# Reshaping a minibinder against the thioesterase YigI

The target is YigI, a bacterial medium/long-chain acyl-CoA thioesterase. The site is a stretch of its β-strands and adjoining loops, where hydrophobic, polar and charged side chains lie close together.

Target sequence: MDIVSRVQESFDRQTFLKSMGARLDTVEEGKVSIYLEKNENLTQQTGFLHAGVTTSIADSAAGYAALTMLPEGCEVLSIEFKVNLLRPAASDRFLATGRVIKAGKQVSVVEADVVDLDSGKQVLQFQGTMIAVNP

Starting binder, 63 residues with four strands: DDDDELLFITIIIDSDGNIEVYTRTVDVDDDDDFPPLSISVFIFVDDDGDIIIVIHFSIRIRR

Backbone model:
Amino acid sequence: MDIVSRVQESFDRQTFLKSMGARLDTVEEGKVSIYLEKNENLTQQTGFLHAGVTTSIADSAAGYAALTMLPEGCEVLSIEFKVNLLRPAASDRFLATGRVIKAGKQVSVVEADVVDLDSGKQVLQFQGTMIAVNP
Amino acid sequence: DDDDELLFITIIIDSDGNIEVYTRTVDVDDDDDFPPLSISVFIFVDDDGDIIIVIHFSIRIRR
């Protein structure tokens, strides 16, 4: 199965991201992006996109990027990450891009960013570690 | 006029003592209220008992 189909099939089972209206954008070896449009169900109390939403799409994009580097049949779990919330997510269209920094047998080190597509400015930086399960 | 940078650094240290360093810079507005340094440290012990240390930094660099 090619990596695009593999990631798409896994994404289709991600009910949390689908409930947000997130959709898979691009899939390459070690690099995956996820697109999201802001809607009223995803905002925090002053009208910006909730930080948990931007964090979730960054985490998932980074996790899928790690998945593309692993054998078929493997799944991926996040072990730890940190985020820096750089700017308020004030506009409407956002793209999370996840990338593998180091692909290991058990552990992959990853990063991601979330960009406000309306302003062109980055709103979040993600650094994290993923673990392969069920190899 | 003075845009600052955040420097994101990842250091990976394996049980053999090999050190790998990865960096990424992001421009931020000079009036943002970010801490000068933020760090996380993750230590993983693999199935063979080998230790892998992953260190993530974010550091603000003034220009």

All structures and binding effects here are model predictions, not experimental findings. Each variant is made from the running best and compared with it. Changes are always in the binder, and every residue numbered above 63 belongs to the target.

## 1. Position 56

Changing H to R at position 56 likely favors complex formation. On strand 4, histidine hydrogen-bonds to the target's E80 and rests against K82 and Q127. Arginine forms a salt bridge with E80, stays against Q127, and hydrogen-bonds to T129 and the G128 backbone. Its reach and positive charge plausibly outweigh the hydrogen bonds lost at binder positions 9, 57 and 58. This variant becomes the running best.

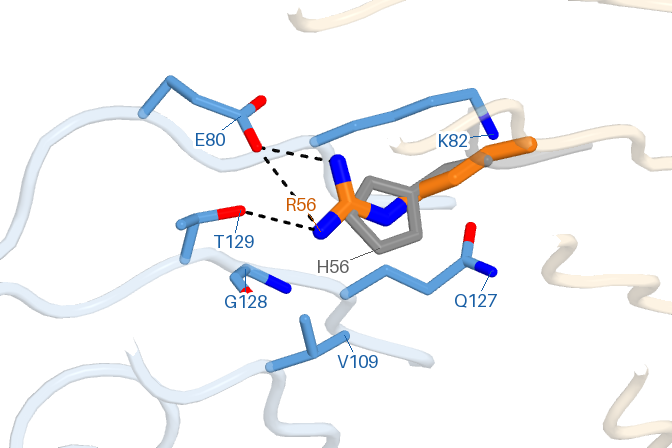
H to R at position 56, with the old side chain gray, the new one orange, and target residues including E80, G128 and T129 blue. Only one of the repeated predictions is pictured each time, with dashes for its possible hydrogen bonds; a bond that most other predictions lack is treated as absent in the text.

## 2. Positions 10, 28, 42 and 44

With T to K at position 10, V to F at 28, F to N at 42 and F to Y at 44, predicted affinity falls. Beforehand, T10 hydrogen-bonds to the target's Q127, V28 touches L86, and the strand 3 phenylalanines cover a patch including I79, V107 and I131. The variant cannot be placed reliably on the target, so its contacts and the cause of the decline are unknown. It is set aside.

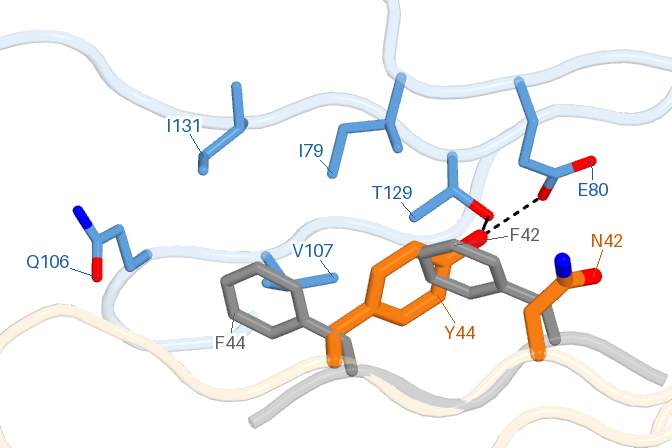
F to Y at position 44 and F to N at 42, with target I79, E80, V107 and I131.

## 3. Position 8

The change under evaluation is F to Y at position 8, and the result is a tighter predicted binder than the running best. Either ring, on strand 1, lies against the target's N84, Q125 and Q127. Tyrosine adds a hydrogen bond to N84, which may explain why it suits this amide-rich patch, even though binder T10 loses its bond to Q127. Y8 is kept.

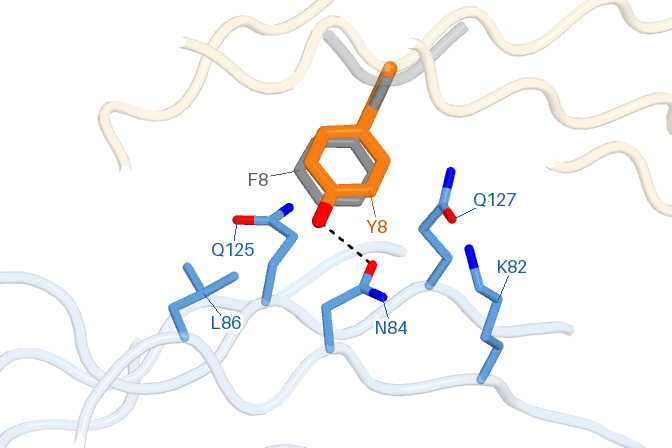
F to Y at position 8, with target N84, Q125 and Q127.

## 4. Positions 3, 20, 27 and 58

Together, D to E at position 3, E to D at 20, D to E at 27 and S to V at 58 likely favor complex formation. The longer E3, on strand 1, reaches the target's K121 to form a salt bridge. D20 preserves the bridge to K102, and E27 the backbone hydrogen bond to R87, while V58 gives up a hydrogen bond to K82. The new bridge may help, but no change is isolated. All four carry forward.

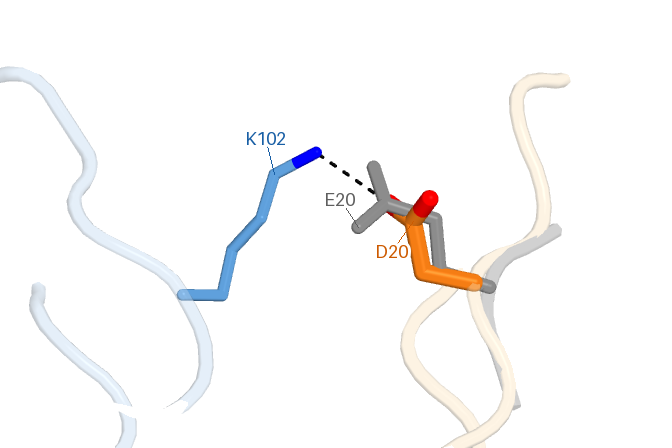
E to D at position 20, with target K102.

## 5. Position 38

With S to D at position 38, predicted affinity stays about where it was. Serine, on strand 3, only grazes the target's K82, whereas aspartate forms a salt bridge with it. The cost of stripping water from the charges may cancel their attraction. The running best keeps serine.

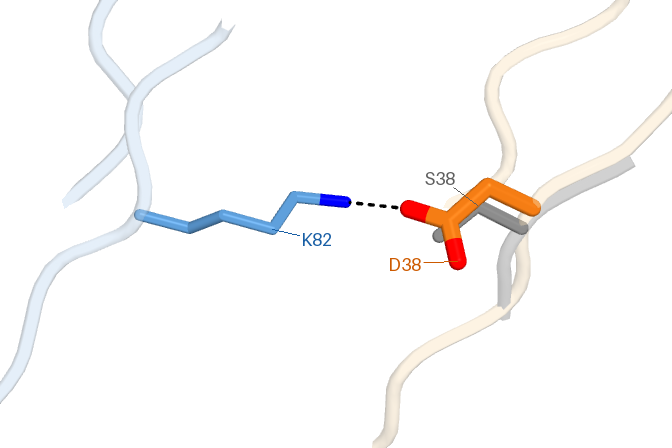
S to D at position 38, with target K82.

## 6. Positions 28, 34 and 63

This variant combines V to A at position 28, F to I at 34 and R to K at 63, and is predicted to bind about as tightly as the running best. The smaller A28 loses contact with the target's L86, while loop residue 34 shifts from N84 to L86, perhaps compensating. Position 63 makes no lasting contact either way. The variant is not adopted.

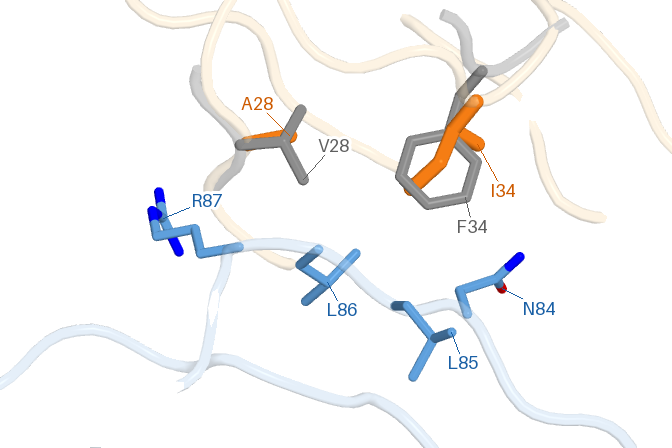
F to I at position 34 and V to A at 28, with target N84, L86 and R87.

## 7. Position 20

Changing D to R at position 20 likely disfavors complex formation. Aspartate, on strand 2, pairs with the target's K102. Arginine still touches that lysine and hydrogen-bonds to the I101 backbone, but the salt bridge disappears, as does that between binder D48 and target K105. A positive charge appears poorly suited beside K102, and D20 stays.

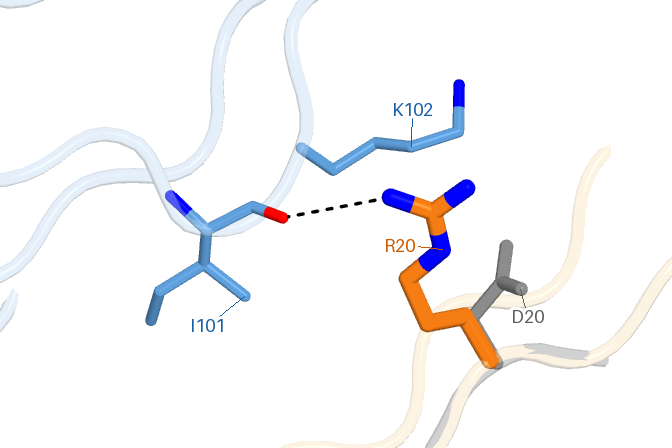
D to R at position 20, with target I101 and K102.

## 8. Positions 22, 28, 32 and 34

With Y to F at position 22, V to A at 28, D to A at 32 and F to I at 34, predicted affinity rises. F22 still rests on the target's I101 and A28 on L86, while loop residues A32 and I34 only skim the surface. The new contacts arise elsewhere: binder V26 meets L86, D29 forms a backbone-to-backbone hydrogen bond with L86, and E3 pairs with R87. The group may let strand 2 settle against this target loop, and all four changes are kept.

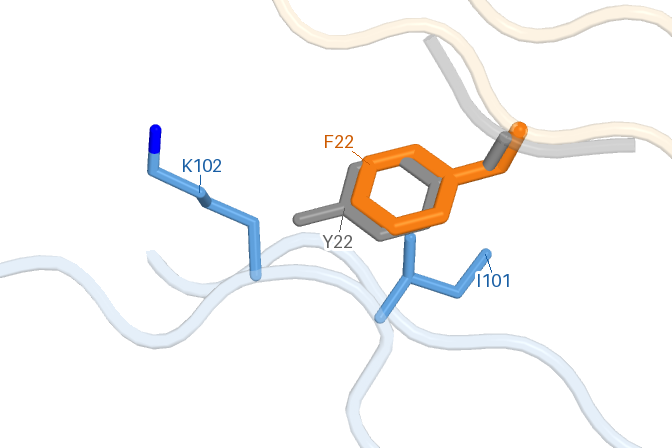
Y to F at position 22, with target I101 and K102.

## 9. Positions 40, 41 and 57

Here the changes are S to Q at position 40, V to T at 41 and F to I at 57, and the modelled binding is about as tight as that of the running best. Glutamine reaches from strand 3 to the target's K82, which serine does not, but binder R56 loses its hydrogen bond to T129. Positions 41 and 57 have no stable contact before or after. The running best is unchanged.

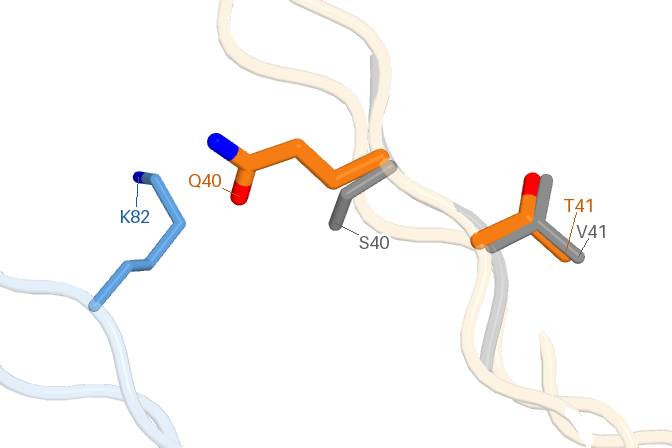
S to Q at position 40 and V to T at 41, with target K82.

## 10. Positions 8, 27, 38 and 42

Combining Y to F at position 8, E to D at 27, S to G at 38 and F to L at 42 likely disfavors complex formation strongly. F8 lacks the hydrogen bond to the target's N84, undoing variant 3. L42 keeps contact with E80 but no longer covers I79 and T129, and binder F44 takes these up while leaving I131. D27 retains its backbone bond, and G38 has little contact to lose. The missing hydroxyl and ring are plausible causes, and the variant is dropped.

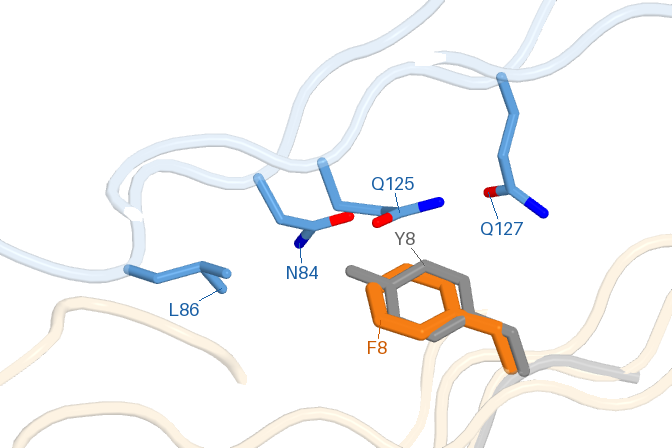
Y to F at position 8, with target N84, Q125 and Q127.

## 11. Position 46

With D to L at position 46, computed affinity falls. Aspartate, on strand 3, hardly reaches the target's Q106, whereas leucine lies against Q106 and V107. Meanwhile, binder F42 and R56 lose their contacts with T129, and F44 shifts away from I131. This rearrangement may cost more than the local packing gains. D46 remains.

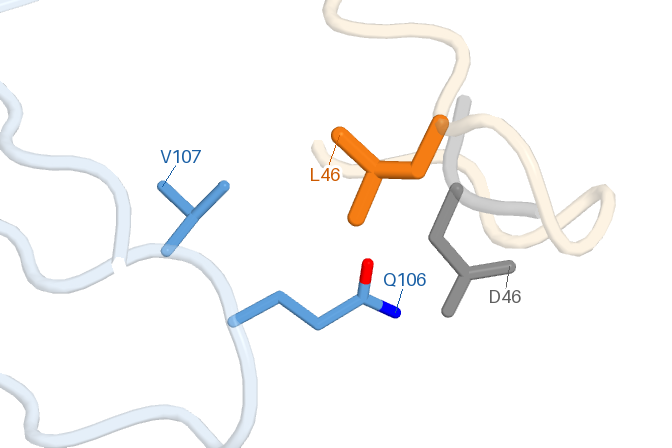
D to L at position 46, with target Q106 and V107.

## 12. Positions 27, 29, 46 and 47

Under evaluation are E to Q at position 27, D to E at 29, D to H at 46 and D to I at 47, which give a looser predicted binder than the running best. The backbone bonds to the target's L86 and R87 survive, but position 29 loses its salt bridge to R87. H46 and I47 offer little contact, and binder F42 leaves I79 and T129. Either loss could matter, as could removing acidic groups. None of the changes is kept.

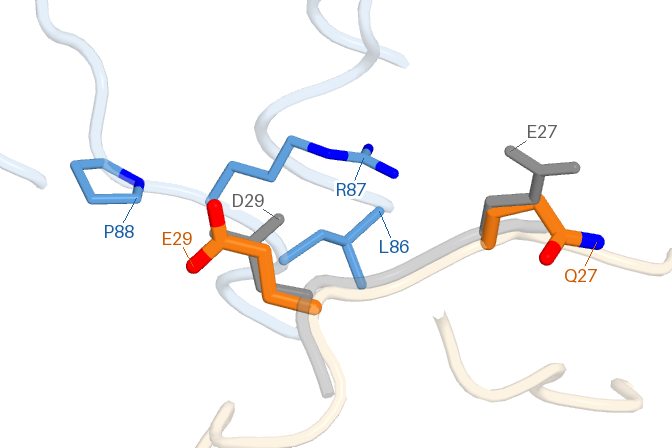
D to E at position 29 and E to Q at 27, with target L86, R87 and P88.

## 13. Positions 22, 26 and 56

Changing F to V at position 22, V to I at 26 and R to E at 56 likely disfavors complex formation by a wide margin. V22 still touches the target's I101, and I26 keeps Q125 but loses L86. E56 pairs with K82, abandoning arginine's links to E80, G128 and T129. Putting an acid near E80 is a reasonable suspect, although the other changes may contribute. The running best stands.

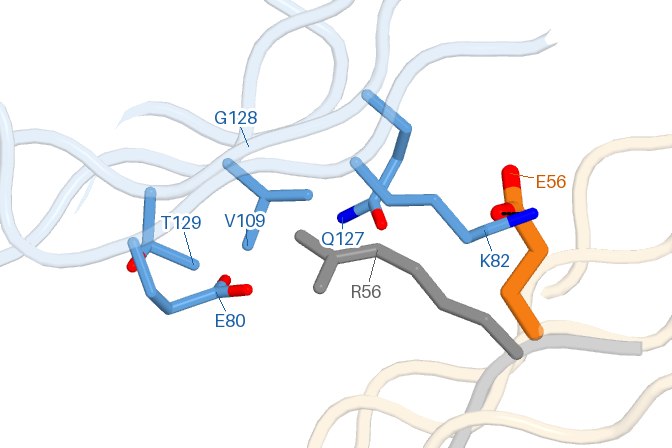
R to E at position 56, with target E80, K82, G128 and T129.

## 14. Positions 20, 24, 27 and 46

With D to W at position 20, R to N at 24, E to I at 27 and D to T at 46, predicted affinity falls sharply. Strand 2 loses its salt bridges from position 20 to the target's K102 and from position 24 to E111. Removing R24 also takes a positive charge away from the target's R99, and I27 and T46 add packing against R87 and Q106. These gains apparently cannot replace the charge pairs, and the variant is discarded.

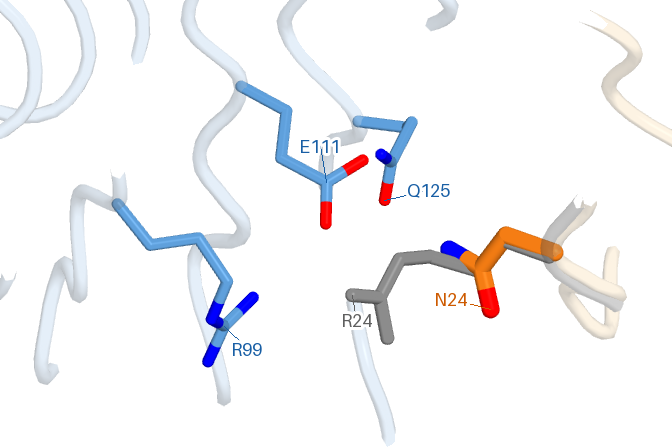
R to N at position 24, with target R99, E111 and Q125.

## 15. Positions 3, 22, 32 and 58

This variant carries E to D at position 3, F to Y at 22, A to D at 32 and V to S at 58, and is predicted to bind far more loosely than the running best. The shorter D3 loses the salt bridges to the target's R87 and K121, and binder V26, A28 and D29 all lose contacts with L86. D32 makes no lasting contact, Y22 stays on I101, and S58 regains its bond to K82. The losses around L86 and R87 may explain the decline, but no single change can be blamed. The variant is set aside.

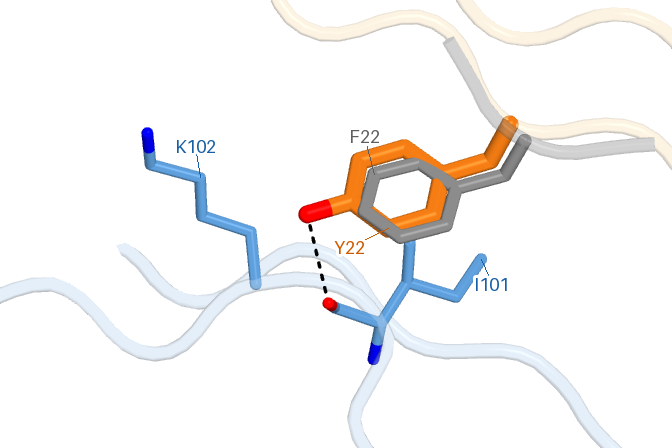
F to Y at position 22, with target I101 and K102.

## 16. Positions 12, 20, 27 and 56

Together, I to F at position 12, D to R at 20, E to R at 27 and R to E at 56 likely disfavor complex formation strongly. F12 and R27 preserve their predecessors' contacts. R20, however, puts a positive charge beside the target's K102, and E56 again trades E80 for K82. Mismatched charge is a reading consistent with variants 7 and 13. Nothing carries forward.

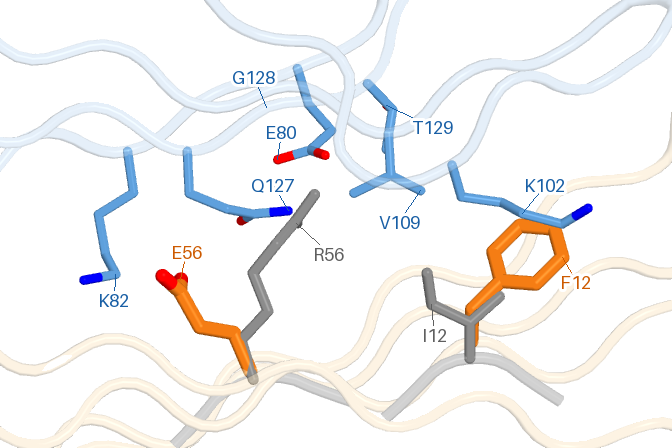
R to E at position 56 and I to F at 12, with target E80, K82, K102 and V109.

## 17. Positions 38, 40 and 51

With S to D at position 38, S to Q at 40 and I to T at 51, predicted affinity rises. Where the serines offer little contact, D38 forms a salt bridge with the target's K82 and Q40 lies against it. Position 51 has no stable target contact, and binder D14 gains a bridge to K102. D38 and Q40 bring no evident gain separately in variants 5 and 9, so they may cooperate, though T51 or the changed background could also matter. All three changes are kept.

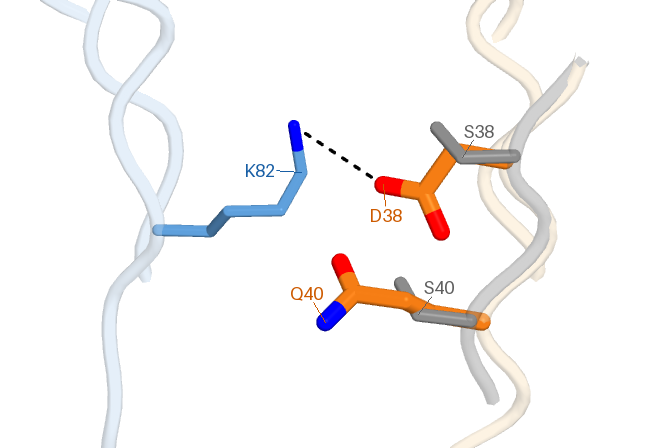
S to D at position 38 and S to Q at 40, with target K82.

## 18. Position 56

The change being evaluated is R to N at position 56, and it yields a looser predicted binder than the running best. Asparagine hydrogen-bonds to the target's Q127 but, being short and neutral, loses the E80 salt bridge and the bond to the G128 backbone. This single change supports the idea that length and positive charge matter here. R56 stays.

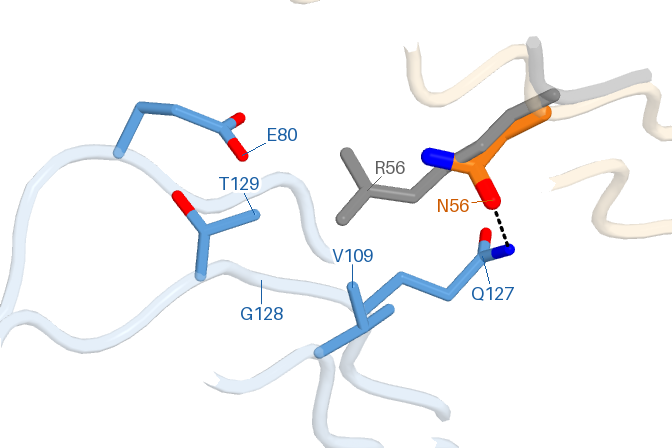
R to N at position 56, with target E80, Q127 and G128.

## 19. Positions 22, 30 and 52

Changing F to Y at position 22, D to K at 30 and I to L at 52 likely favors complex formation. Y22 keeps the ring contact with the target's I101 and adds a hydrogen bond to its backbone. L52 touches V107 as isoleucine does, and loop position 30 remains without steady contact. The new bond may help, but it is absent from earlier designs with Y22, so tyrosine cannot take the credit alone. This variant becomes the running best.

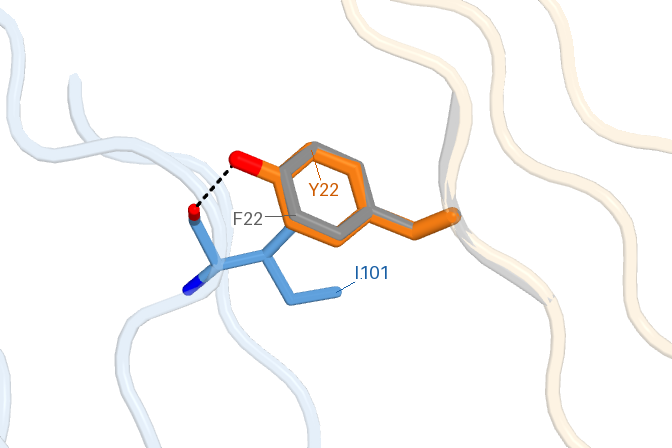
F to Y at position 22, with target I101.

## The resulting design

Variant 19 is the overall best, accumulating the changes of variants 1, 3, 4, 8, 17 and 19, with position 22 returning to its original tyrosine. It is predicted to bind far better than the starting design, and its interface is modelled with confidence.

Final sequence: DDEDELLYITIIIDSDGNIDVYTRTVEADKDADIPPLDIQVFIFVDDDGDTLIVIRFVIRIRR

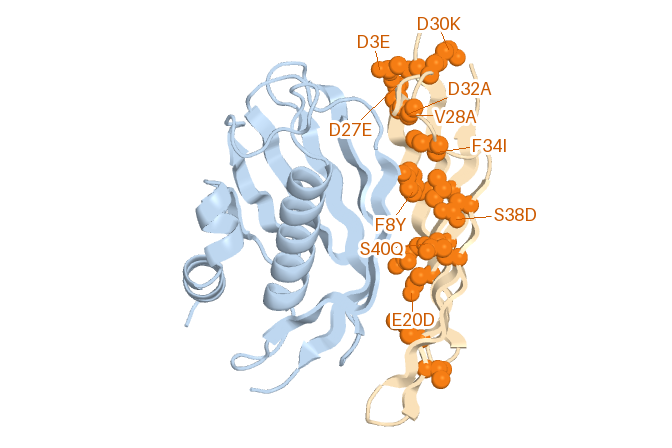
The final complex, with the target pale blue, the binder pale orange, and side chains that differ from the start as orange spheres.

## What YigI wants from a binder

The clearest lessons come from single changes. The predictions favor arginine at binder position 56, reaching the target's E80 and the G128 backbone, and tyrosine at position 8, bonding to N84 while lying against Q125 and Q127. At position 20, beside K102, they prefer an acid to arginine.

Grouped changes give more tentative support to glutamate at position 3 for R87 and K121, arginine at 24 for E111, and aspartate at 38 with glutamine at 40 around K82. The favored designs also keep an aromatic ring at 22 on I101, phenylalanines at 42 and 44 over the patch around I79, E80 and V107, and positions 26 to 29 close against L86 and R87.

The predictions argue against reversing the charge at 20 or 56, placing asparagine at 56 or leucine at 46 and, less certainly, removing the ring at 42. They also show that an added contact need not improve a design, so each change is best judged by what happens across the whole interface.